# Nanobody substitutions against a KfrA N-terminal DNA-binding domain-containing protein

The target is a KfrA N-terminal DNA-binding domain-containing protein from Alphaproteobacteria.

Target sequence: MTHRPTTLERAFELARSGSYATISDIRKQLKAEGFSDAPSQISGPSMLKQLRKLCEAARPLEDVADVVDVALDAR

Starting nanobody, numbered sequentially along the chain: DVQLVESGGGLVQAGGSLRLSCAASGFSISDHRMYWGRQAPGKGREWVSGINWLNGNTAYASSVKGRFTISRDNAKNTLYLQMNNLKPEDTALYYCAREDYDPDDDDYKIKLHWGQGTQVTVSS

Predicted complex (target, then binder):
Amino acid sequence: MTHRPTTLERAFELARSGSYATISDIRKQLKAEGFSDAPSQISGPSMLKQLRKLCEAARPLEDVADVVDVALDAR
Amino acid sequence: DVQLVESGGGLVQAGGSLRLSCAASGFSISDHRMYWGRQAPGKGREWVSGINWLNGNTAYASSVKGRFTISRDNAKNTLYLQMNNLKPEDTALYYCAREDYDPDDDDYKIKLHWGQGTQVTVSS
């Protein structure tokens, strides 16, 4: 049986999901789920770096195609 | 002083194979998403393939899926693109790229650091 996650455990689950581009989005979701201690729990520089790297890692690789794909200017 | 240096391009007959290399310096490729892109004459740059640093997952543009394989050697800090069954439409300047990531940037947007490119020419 899975226990209800702690605030930090839930933050890492959200980061790994690939659905949240920024820490601000994760904080909003944690607040919506009732984790009222999210601001104090996810504020340290080392932990923020880990969460941001996880968000980057979980993002679909194909998203880069829009940044790379540069259409030629016809005139 | 981040550098990406591509090599391994050349002239090859249709149906042939090439292996491209991208030697990275100034950072560890094990910590970044890495990509291959290409630009054919008279066209915009397009994404070809990517690899995820966390789990090694890969993705490919539909035009190369099944023919190209991205890989890395973290000990050599080098990214590879194995290209099989090459076609004339694969003719392009091939670039590797590192996805830039700033852990203090809450407004993160995808930014890429590109290499200089290596030419691949596929003759019929």
């Amino acid at each position: 049986m899975t226990h209800r996650p702690t605030t930090l455990e839930r933050a890492f689950e959200l980061a790994r999901s690939g659905s949240y581009a920024t820490i601000s989005d994760i904080r909003k979701q944690l607040k919506a789920e009732g984790f009222s201690d999210a601001p104090s729990q996810i504020s340290g520089p080392s932990m923020l770096k880990q969460l941001r790297k996880l968000c980057e890692a979980a993002r679909p690789l194909e998203d880069v195609a829009d940044v790379v794909d540069v259409a030629l200017d016809a005139r | 002083d981040v550098q990406l240096v591509e090599s391994g391009g050349g002239l090859v007959q249709a149906g042939g194979s090439l292996r491209l290399s991208c030697a990275a310096s100034g950072f560890s490729i094990s910590d970044h998403r890495m990509y291959w892109g290409r630009q054919a004459p008279g066209k915009g740059r397009e994404w070809v393939s990517g690899i995820n640093w966390l789990n090694g997952n890969t993705a490919y543009a539909s035009s190369v899926k099944g023919r190209f394989t991205i890989s890395r050697d973290n000990a050599k800090n080098t990214l590879y693109l194995q290209m099989n069954n090459l076609k004339p439409e694969d003719t392009a300047l091939y670039y590797c790229a590192r996805e830039d990531y700033d852990p203090d940037d809450d407004d993160y947007k995808i930014k890429l650091h590109w290499g200089q490119g290596t030419q691949v020419t596929v003759s019929s």

Every structure and every effect on binding described here is a computational judgment from a modelled interface, not a measurement.

1. R33I/Y35A/G50L puts aliphatic side chains at two CDR1 positions and one in CDR2. The parent, for now the starting nanobody, has no reliable placement on the target, so we cannot say what the old residues touch. The variant's predicted affinity sinks below the parent's. Its placement is also uncertain, leaving no contacts to explain the loss.

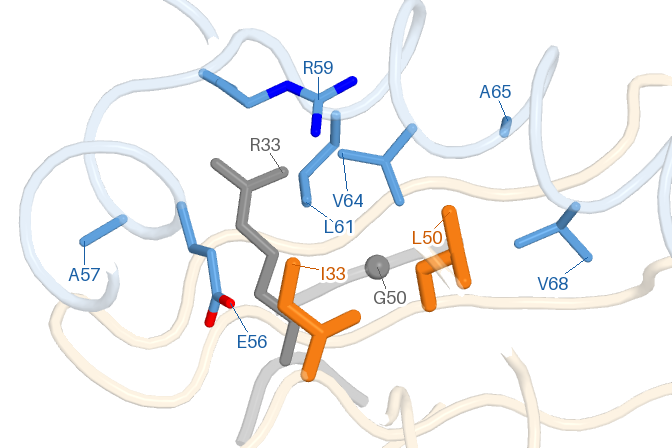
R33I and G50L near target Glu56, Leu61 and Val64, with old side chains in gray, new ones in orange and target residues in blue. In every panel, a dashed line is a polar contact in that particular model; the text counts only contacts that most of the models share.

2. G50L/L54M/Y108D enlarges Gly50 and exchanges Leu54 for methionine in CDR2, and turns CDR3 Tyr108 into an acid. None of the old residues has contacts we can trust. Following these substitutions, the target is expected to be bound worse than by the parent. No dependable pose emerges, and the three effects cannot be separated.

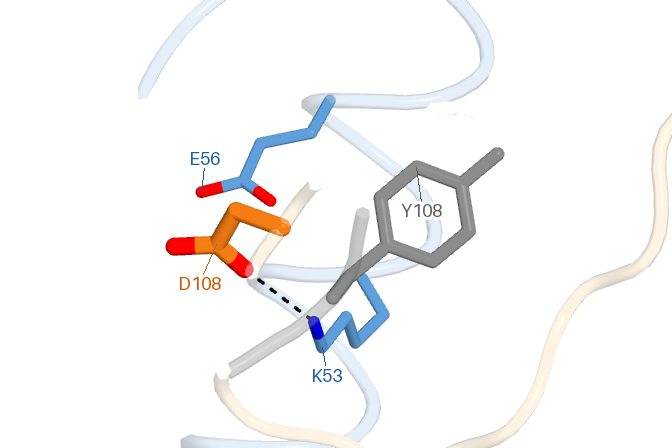
Y108D with target Lys53 and Glu56, the old binder superposed on the new pose.

3. G50H/D104T places an imidazole at CDR2 Gly50 and removes a charge from the acidic CDR3, again with no known contacts to start from. With this pair in place, the model suggests that the nanobody binds worse. The docking remains unresolved. Every design that enlarges Gly50 has lost ground so far, but always with other substitutions alongside.

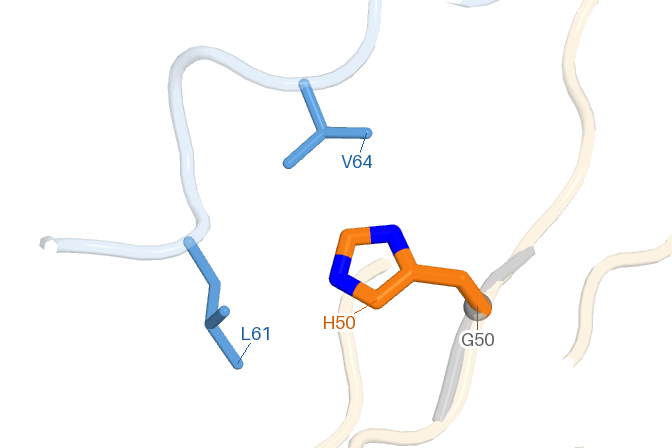
G50H with target Leu61 and Val64, the old binder superposed on the new pose.

4. N57I/I110D makes CDR2 Asn57 hydrophobic and CDR3 Ile110 charged; neither has an assignable partner in the parent. The change is predicted to hurt binding. Aspartate is much costlier to bury than isoleucine, but the complex is too uncertain to show whether that matters here.

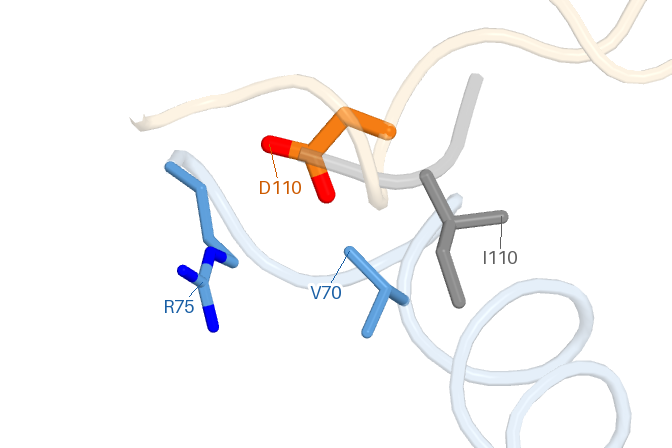
I110D with target Val70 and Arg75, the old binder superposed on the new pose.

5. R33N/Y101F/L112A shortens and neutralizes CDR1 Arg33, while in CDR3 it removes the Tyr101 hydroxyl and trims Leu112. Their original contacts are likewise unknown. Relative to the parent, the computed interaction is weaker. There is still no settled pose to interpret, and the starting sequence remains the parent.

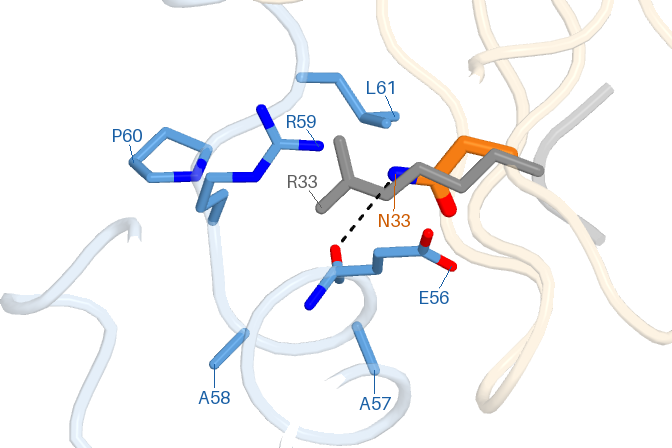
R33N beside the target stretch from Glu56 to Leu61.

6. D106H replaces one of the consecutive CDR3 aspartates, whose position against the target is undefined, with histidine. The variant's predicted grip is about the same as before. His106 finds no consistent partner on the target, which may be why it makes so little difference, and the substitution is not kept.

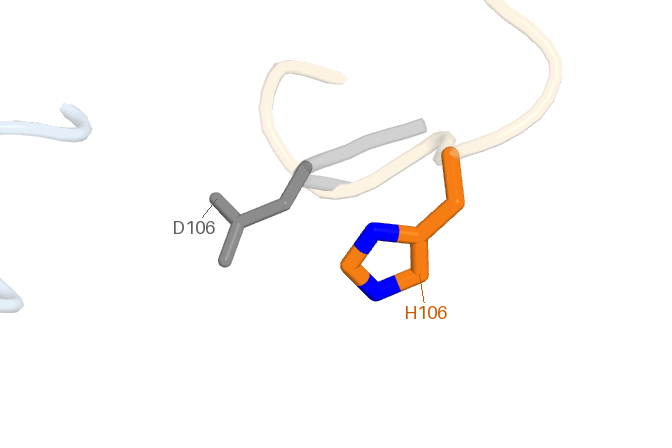
D106H, the old binder superposed on the new pose, with no target residue near enough to draw.

7. H32Y/R33N/D107Y introduces tyrosines at CDR1 His32 and CDR3 Asp107 and revisits asparagine at 33, all in a parent without defined contacts. The variant's predicted affinity rises above the parent's, and it becomes the new parent. Now there is an interface to read. Binder Asn33 makes hydrogen bonds with target Glu56 that involve the backbone of each, and lies against target Glu56 and Leu61. Tyr32 only grazes target Lys53 and Glu56, as Tyr107 does target Thr22. A short amide plausibly fits close to the target backbone better than arginine, but R33N was also part of the loss in design 5, so the credit belongs to the combination.

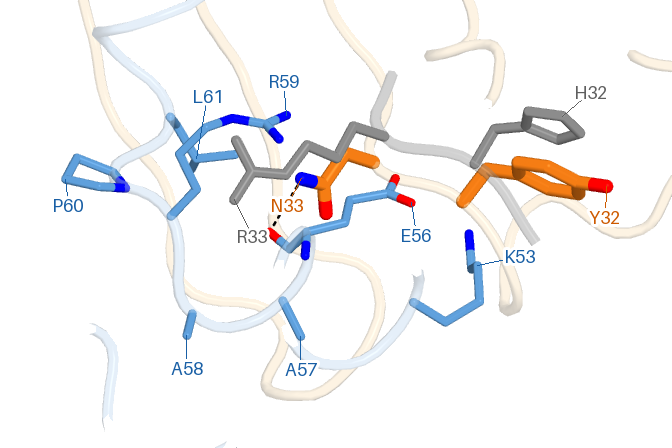
R33N and H32Y with target Lys53, Glu56, Ala57 and Leu61.

8. D102T/I110P/L112F alters three CDR3 residues. Asp102 has no stable partner, whereas Ile110 rests against target Arg59 and Val67, and Leu112 against target Val64. Following these substitutions, the target is predicted to be bound far worse, and the pose is no longer reliable. Proline may distort the loop, or phenylalanine may be too bulky for the space leucine fills.

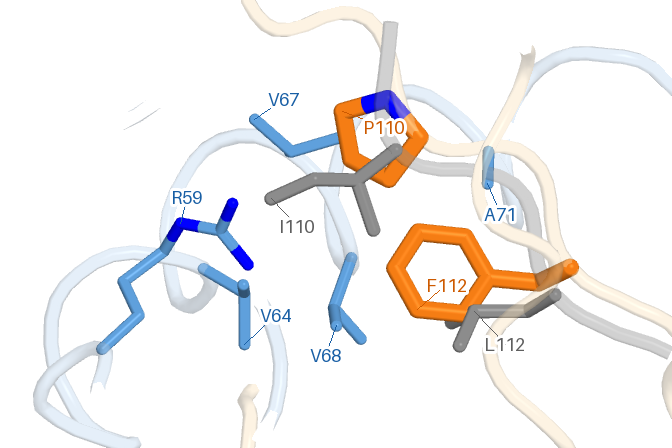
L112F and I110P with target Arg59, Val64, Val67 and Val68.

9. K109E reverses the charge of CDR3 Lys109, which makes no persistent contact with the target. With it in place, the modelled nanobody binds about as well as the parent, which is retained. Glu109 also stays clear of the target, so this side chain probably faces solvent, where either charge is acceptable.

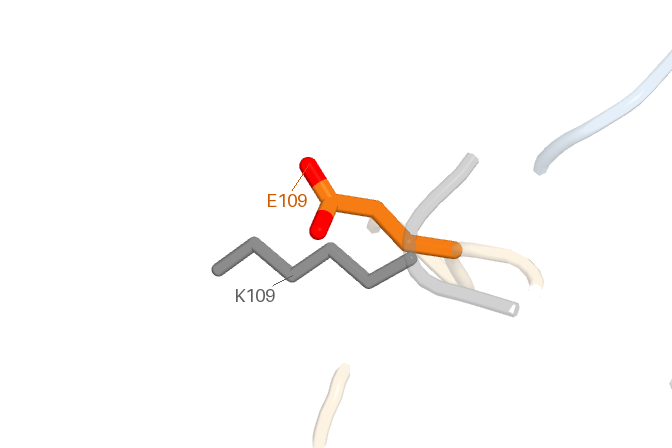
K109E, with no target residue near enough to draw.

10. N52G/L112D changes two contacting residues. CDR2 Asn52 hydrogen-bonds to the backbone of target Ala57 and leans on target Leu61, while CDR3 Leu112 covers target Val64. The change is predicted to hurt binding badly, and no credible pose survives. Glycine cannot supply a side-chain hydrogen bond, and a carboxylate is a poor neighbor for valine; either could account for the loss.

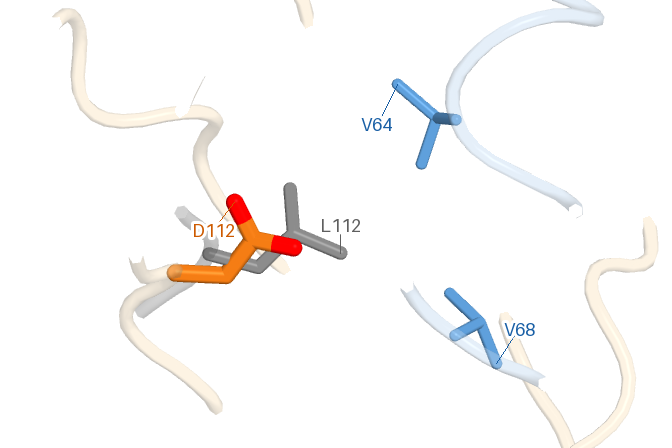
L112D with target Val64 and Val68, the variant superposed on the earlier pose.

11. N33R/E99R/D106L restores arginine in CDR1 and replaces two CDR3 acids. Asn33 holds target Glu56 through hydrogen bonds, Glu99 forms a salt bridge with target Arg59 while sitting close to the like-charged Glu56, and Asp106 has no regular partner. Relative to the parent, the predicted interaction is far weaker, with no trustworthy docking. Although arginine at 99 might complement target Glu56, it would also confront target Arg59. That repulsion and the loss of binder Asn33 are both likely contributors.

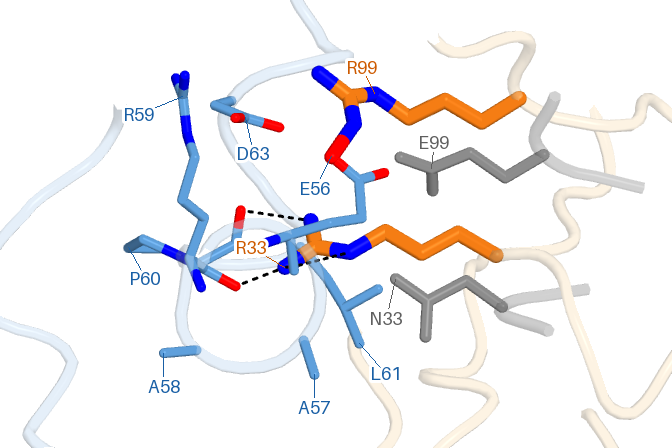
N33R and E99R with target Glu56, Arg59, Leu61 and Asp63.

12. D100S/D102N/Y107D removes two CDR3 charges and puts another back. Asp100 and Asp102 make no lasting contacts, and Tyr107 just brushes target Thr22. The variant's computed grip is hardly tighter or looser than before, so the parent stays. Ser100 and Asp107 do not engage the target, and Asn102 only skims target Arg52. Either these peripheral changes matter little or their effects cancel.

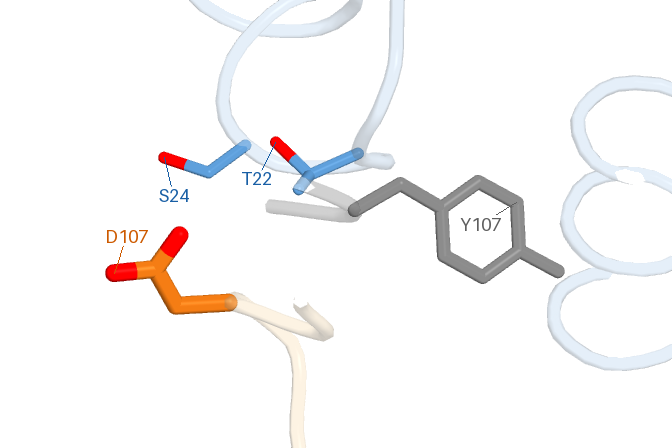
Y107D with target Thr22 and Ser24, the old binder superposed on the new pose.

13. N52F/P103R puts a phenyl ring in place of the CDR2 amide that contacts target Ala57 and Leu61, and an arginine at CDR3 Pro103, which has no steady partner. The variant's predicted affinity falls below the parent's, and its placement becomes uncertain. Phenylalanine, like glycine in design 10, lacks asparagine's hydrogen-bonding group. That fits a need for the amide, though neither design isolates it.

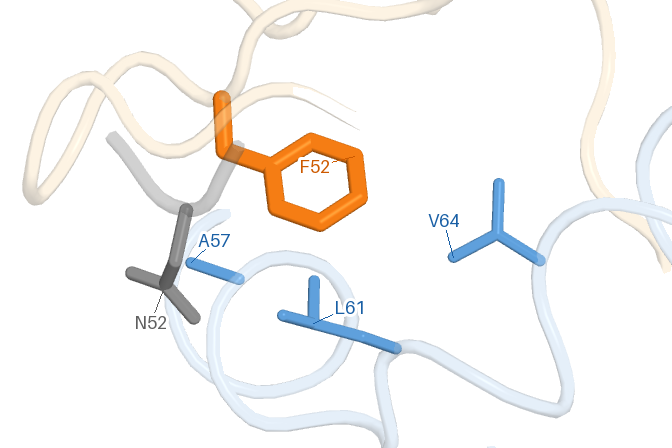
N52F with target Ala57, Leu61 and Val64.

14. N52D/L54D/Y107D introduces three aspartates. In CDR2, Asn52 bonds to the backbone of target Ala57 and Leu54 sits against the same residue; CDR3 Tyr107 lightly touches target Thr22. Following these substitutions, the target is expected to be bound far worse, and the model finds no convincing pose. Two carboxylates around an alanine would probably shed water with little in return, and aspartate cannot donate a hydrogen bond as asparagine does. The share due to Y107D is unknown.

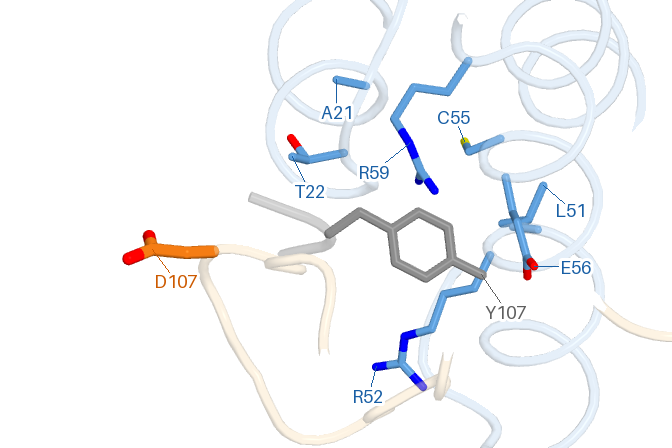
Y107D with target Thr22, Arg52, Glu56 and Arg59, the variant superposed on the earlier pose.

15. D100S takes one substitution from design 12 on its own, at a CDR3 aspartate with no sustained target contact. With it in place, the nanobody is predicted to bind better, and this becomes the parent. Ser100 does not engage the target either, but binder Tyr107 now packs against target Ile23. The benefit therefore looks indirect: removing a charge may let this acidic loop settle differently. Design 12 lacked Tyr107, which could explain why the same serine brought no net gain there.

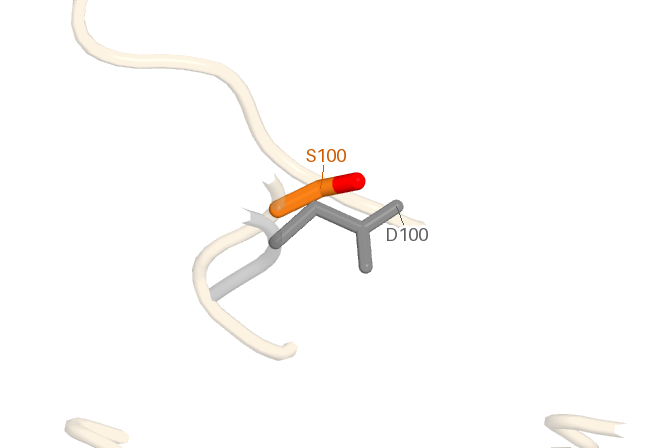
D100S, with no target residue near enough to draw.

16. I51S/L54A/I110L shrinks two CDR2 side chains and moves a branch point in CDR3. Ile51 makes glancing contact with target Leu61, Leu54 lies on target Ala57, and Ile110 meets target Arg59 and Val67. The change is computed to help binding, and all three substitutions are carried forward. Each new residue keeps its predecessor's partners. Elsewhere, binder Trp53 loses a hydrogen bond to the backbone of target Lys53, and binder Asp106 loses the packing and salt bridge it makes with target Arg52 in the parent. A better steric fit is possible, but the contacts do not explain the gain.

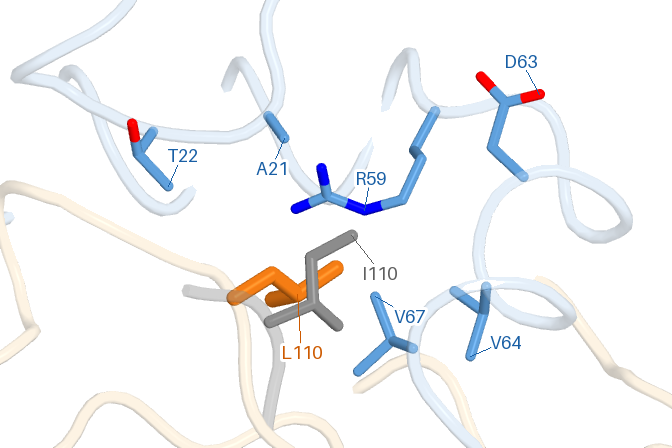
I110L with target Thr22, Arg59, Val64 and Val67.

17. W53Y/K109E pairs a smaller CDR2 aromatic with the charge reversal from design 9. Trp53 lies across target Lys53, Glu56 and Ala57, and Lys109 now just reaches target Thr22. Relative to the parent, the predicted interaction is stronger, and the variant takes over as parent. Tyr53 keeps the packing and regains a hydrogen bond to the backbone of target Lys53, although binder Asn33 slips off target Leu61. Glu109 remains marginal. Since K109E alone was neutral in an earlier parent, tyrosine is the likelier contributor, perhaps by placing its hydrogen-bond donor more favorably than tryptophan.

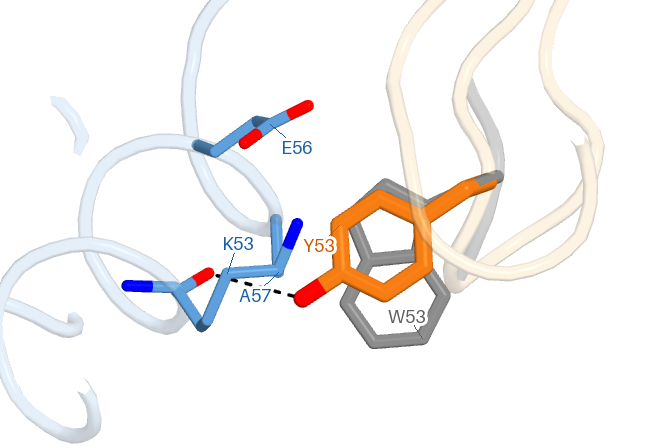
W53Y with target Lys53, Glu56 and Ala57.

18. Y35F/E99D/L112G removes a hydroxyl, shortens an acid and deletes a side chain. CDR1 Tyr35 packs against target Leu61 and Val64; in CDR3, Glu99 pairs with target Arg59 and Leu112 contacts target Val64. The variant's predicted grip is far looser than before, and its pose is undefined. Glycine would leave the valine less covered, and aspartate may fall short of the arginine, but the individual costs cannot be separated.

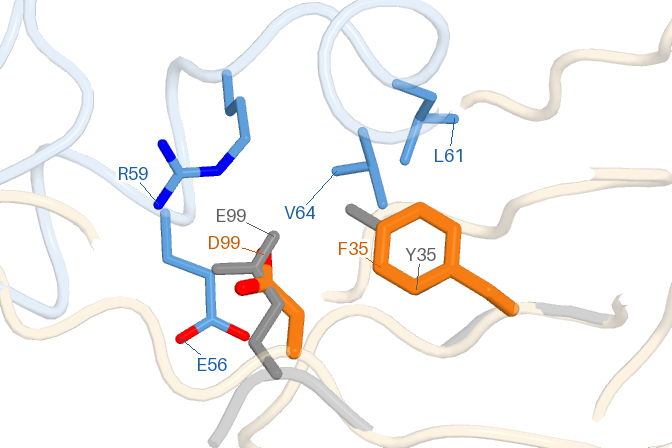
E99D and Y35F with target Glu56, Arg59, Leu61 and Val64, the variant superposed on the earlier pose.

19. L110D puts a charge on the CDR3 position that rests against target Arg59 and Val67. The variant's predicted affinity sinks far below the parent's. Asp110 leaves both partners and only grazes target Asp66, and the nanobody shifts. Binder Asp31 trades its backbone hydrogen bond to target Lys53 for one to target Arg52 and gains a salt bridge with target Lys49. Binder Asn33 exchanges its backbone-mediated bonds with target Glu56 for a different hydrogen bond to that residue. As a lone substitution, this is good evidence that position 110 favors a nonpolar side chain.

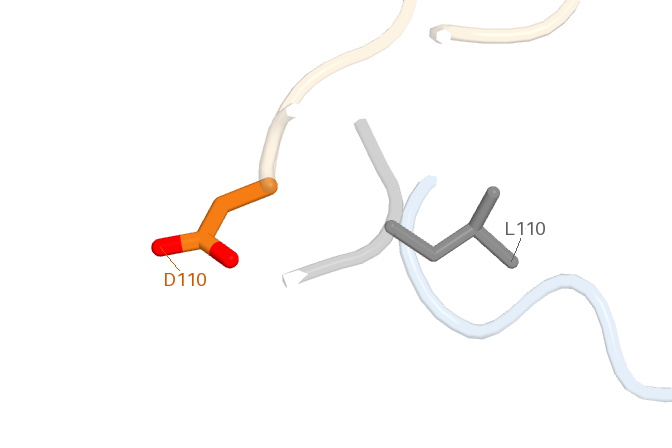
L110D, the old binder superposed on the new pose, with no target residue near enough to draw.

The best design overall is design 17, which carries H32Y/R33N/I51S/W53Y/L54A/D100S/D107Y/K109E/I110L. It is predicted to bind far better than the starting nanobody, although confidence in its modelled interface is only moderate.

Final sequence: DVQLVESGGGLVQAGGSLRLSCAASGFSISDYNMYWGRQAPGKGREWVSGSNYANGNTAYASSVKGRFTISRDNAKNTLYLQMNNLKPEDTALYYCARESYDPDDDYYELKLHWGQGTQVTVSS

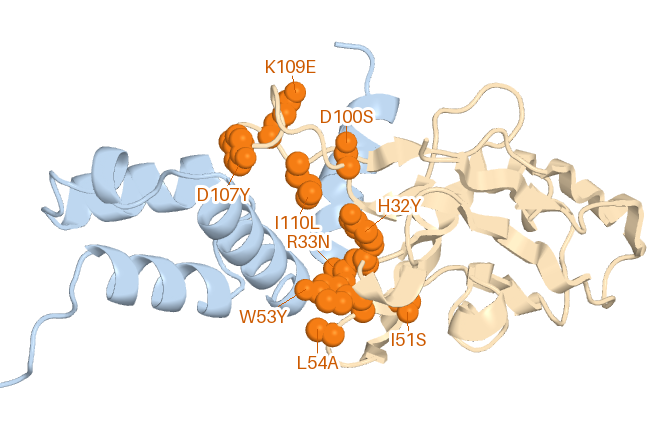
The final complex, with the target in pale blue, the binder in pale orange and side chains that differ from the start as orange spheres.

The predictions favor a binder that covers the target's hydrophobic helical face at Leu61, Val64, Val67 and Val68. Binder Tyr35, Leu110 and Leu112 do this, helped by framework Arg45, Trp47 and Trp114, which were never varied. Position 110 accepts leucine or isoleucine, and every design that replaces Leu112 or Tyr35 fares worse, though none does so in isolation.

Along target Lys53 to Arg59, the preference is for well-placed polar groups: short amides at binder 33 and 52 and a tyrosine at 53, all bonding to the target backbone, with glutamate at 99 reaching target Arg59. A small nonpolar residue at binder 54 suffices against target Ala57.

In CDR3, the models favor serine over aspartate at 100, together with a tyrosine at 107, which in the final complex lies against target Ile23 and Leu48 and pairs backbone to backbone with target Ser24. Binder Tyr101 packs against target Arg52, and Asp106 again forms a salt bridge with it.

The clearest thing to avoid is an acid at binder 110. With less certainty, because the substitutions came in groups, the predictions also argue against acids at 52, 54 and 112, arginine at 33 and 99, and proline at 110.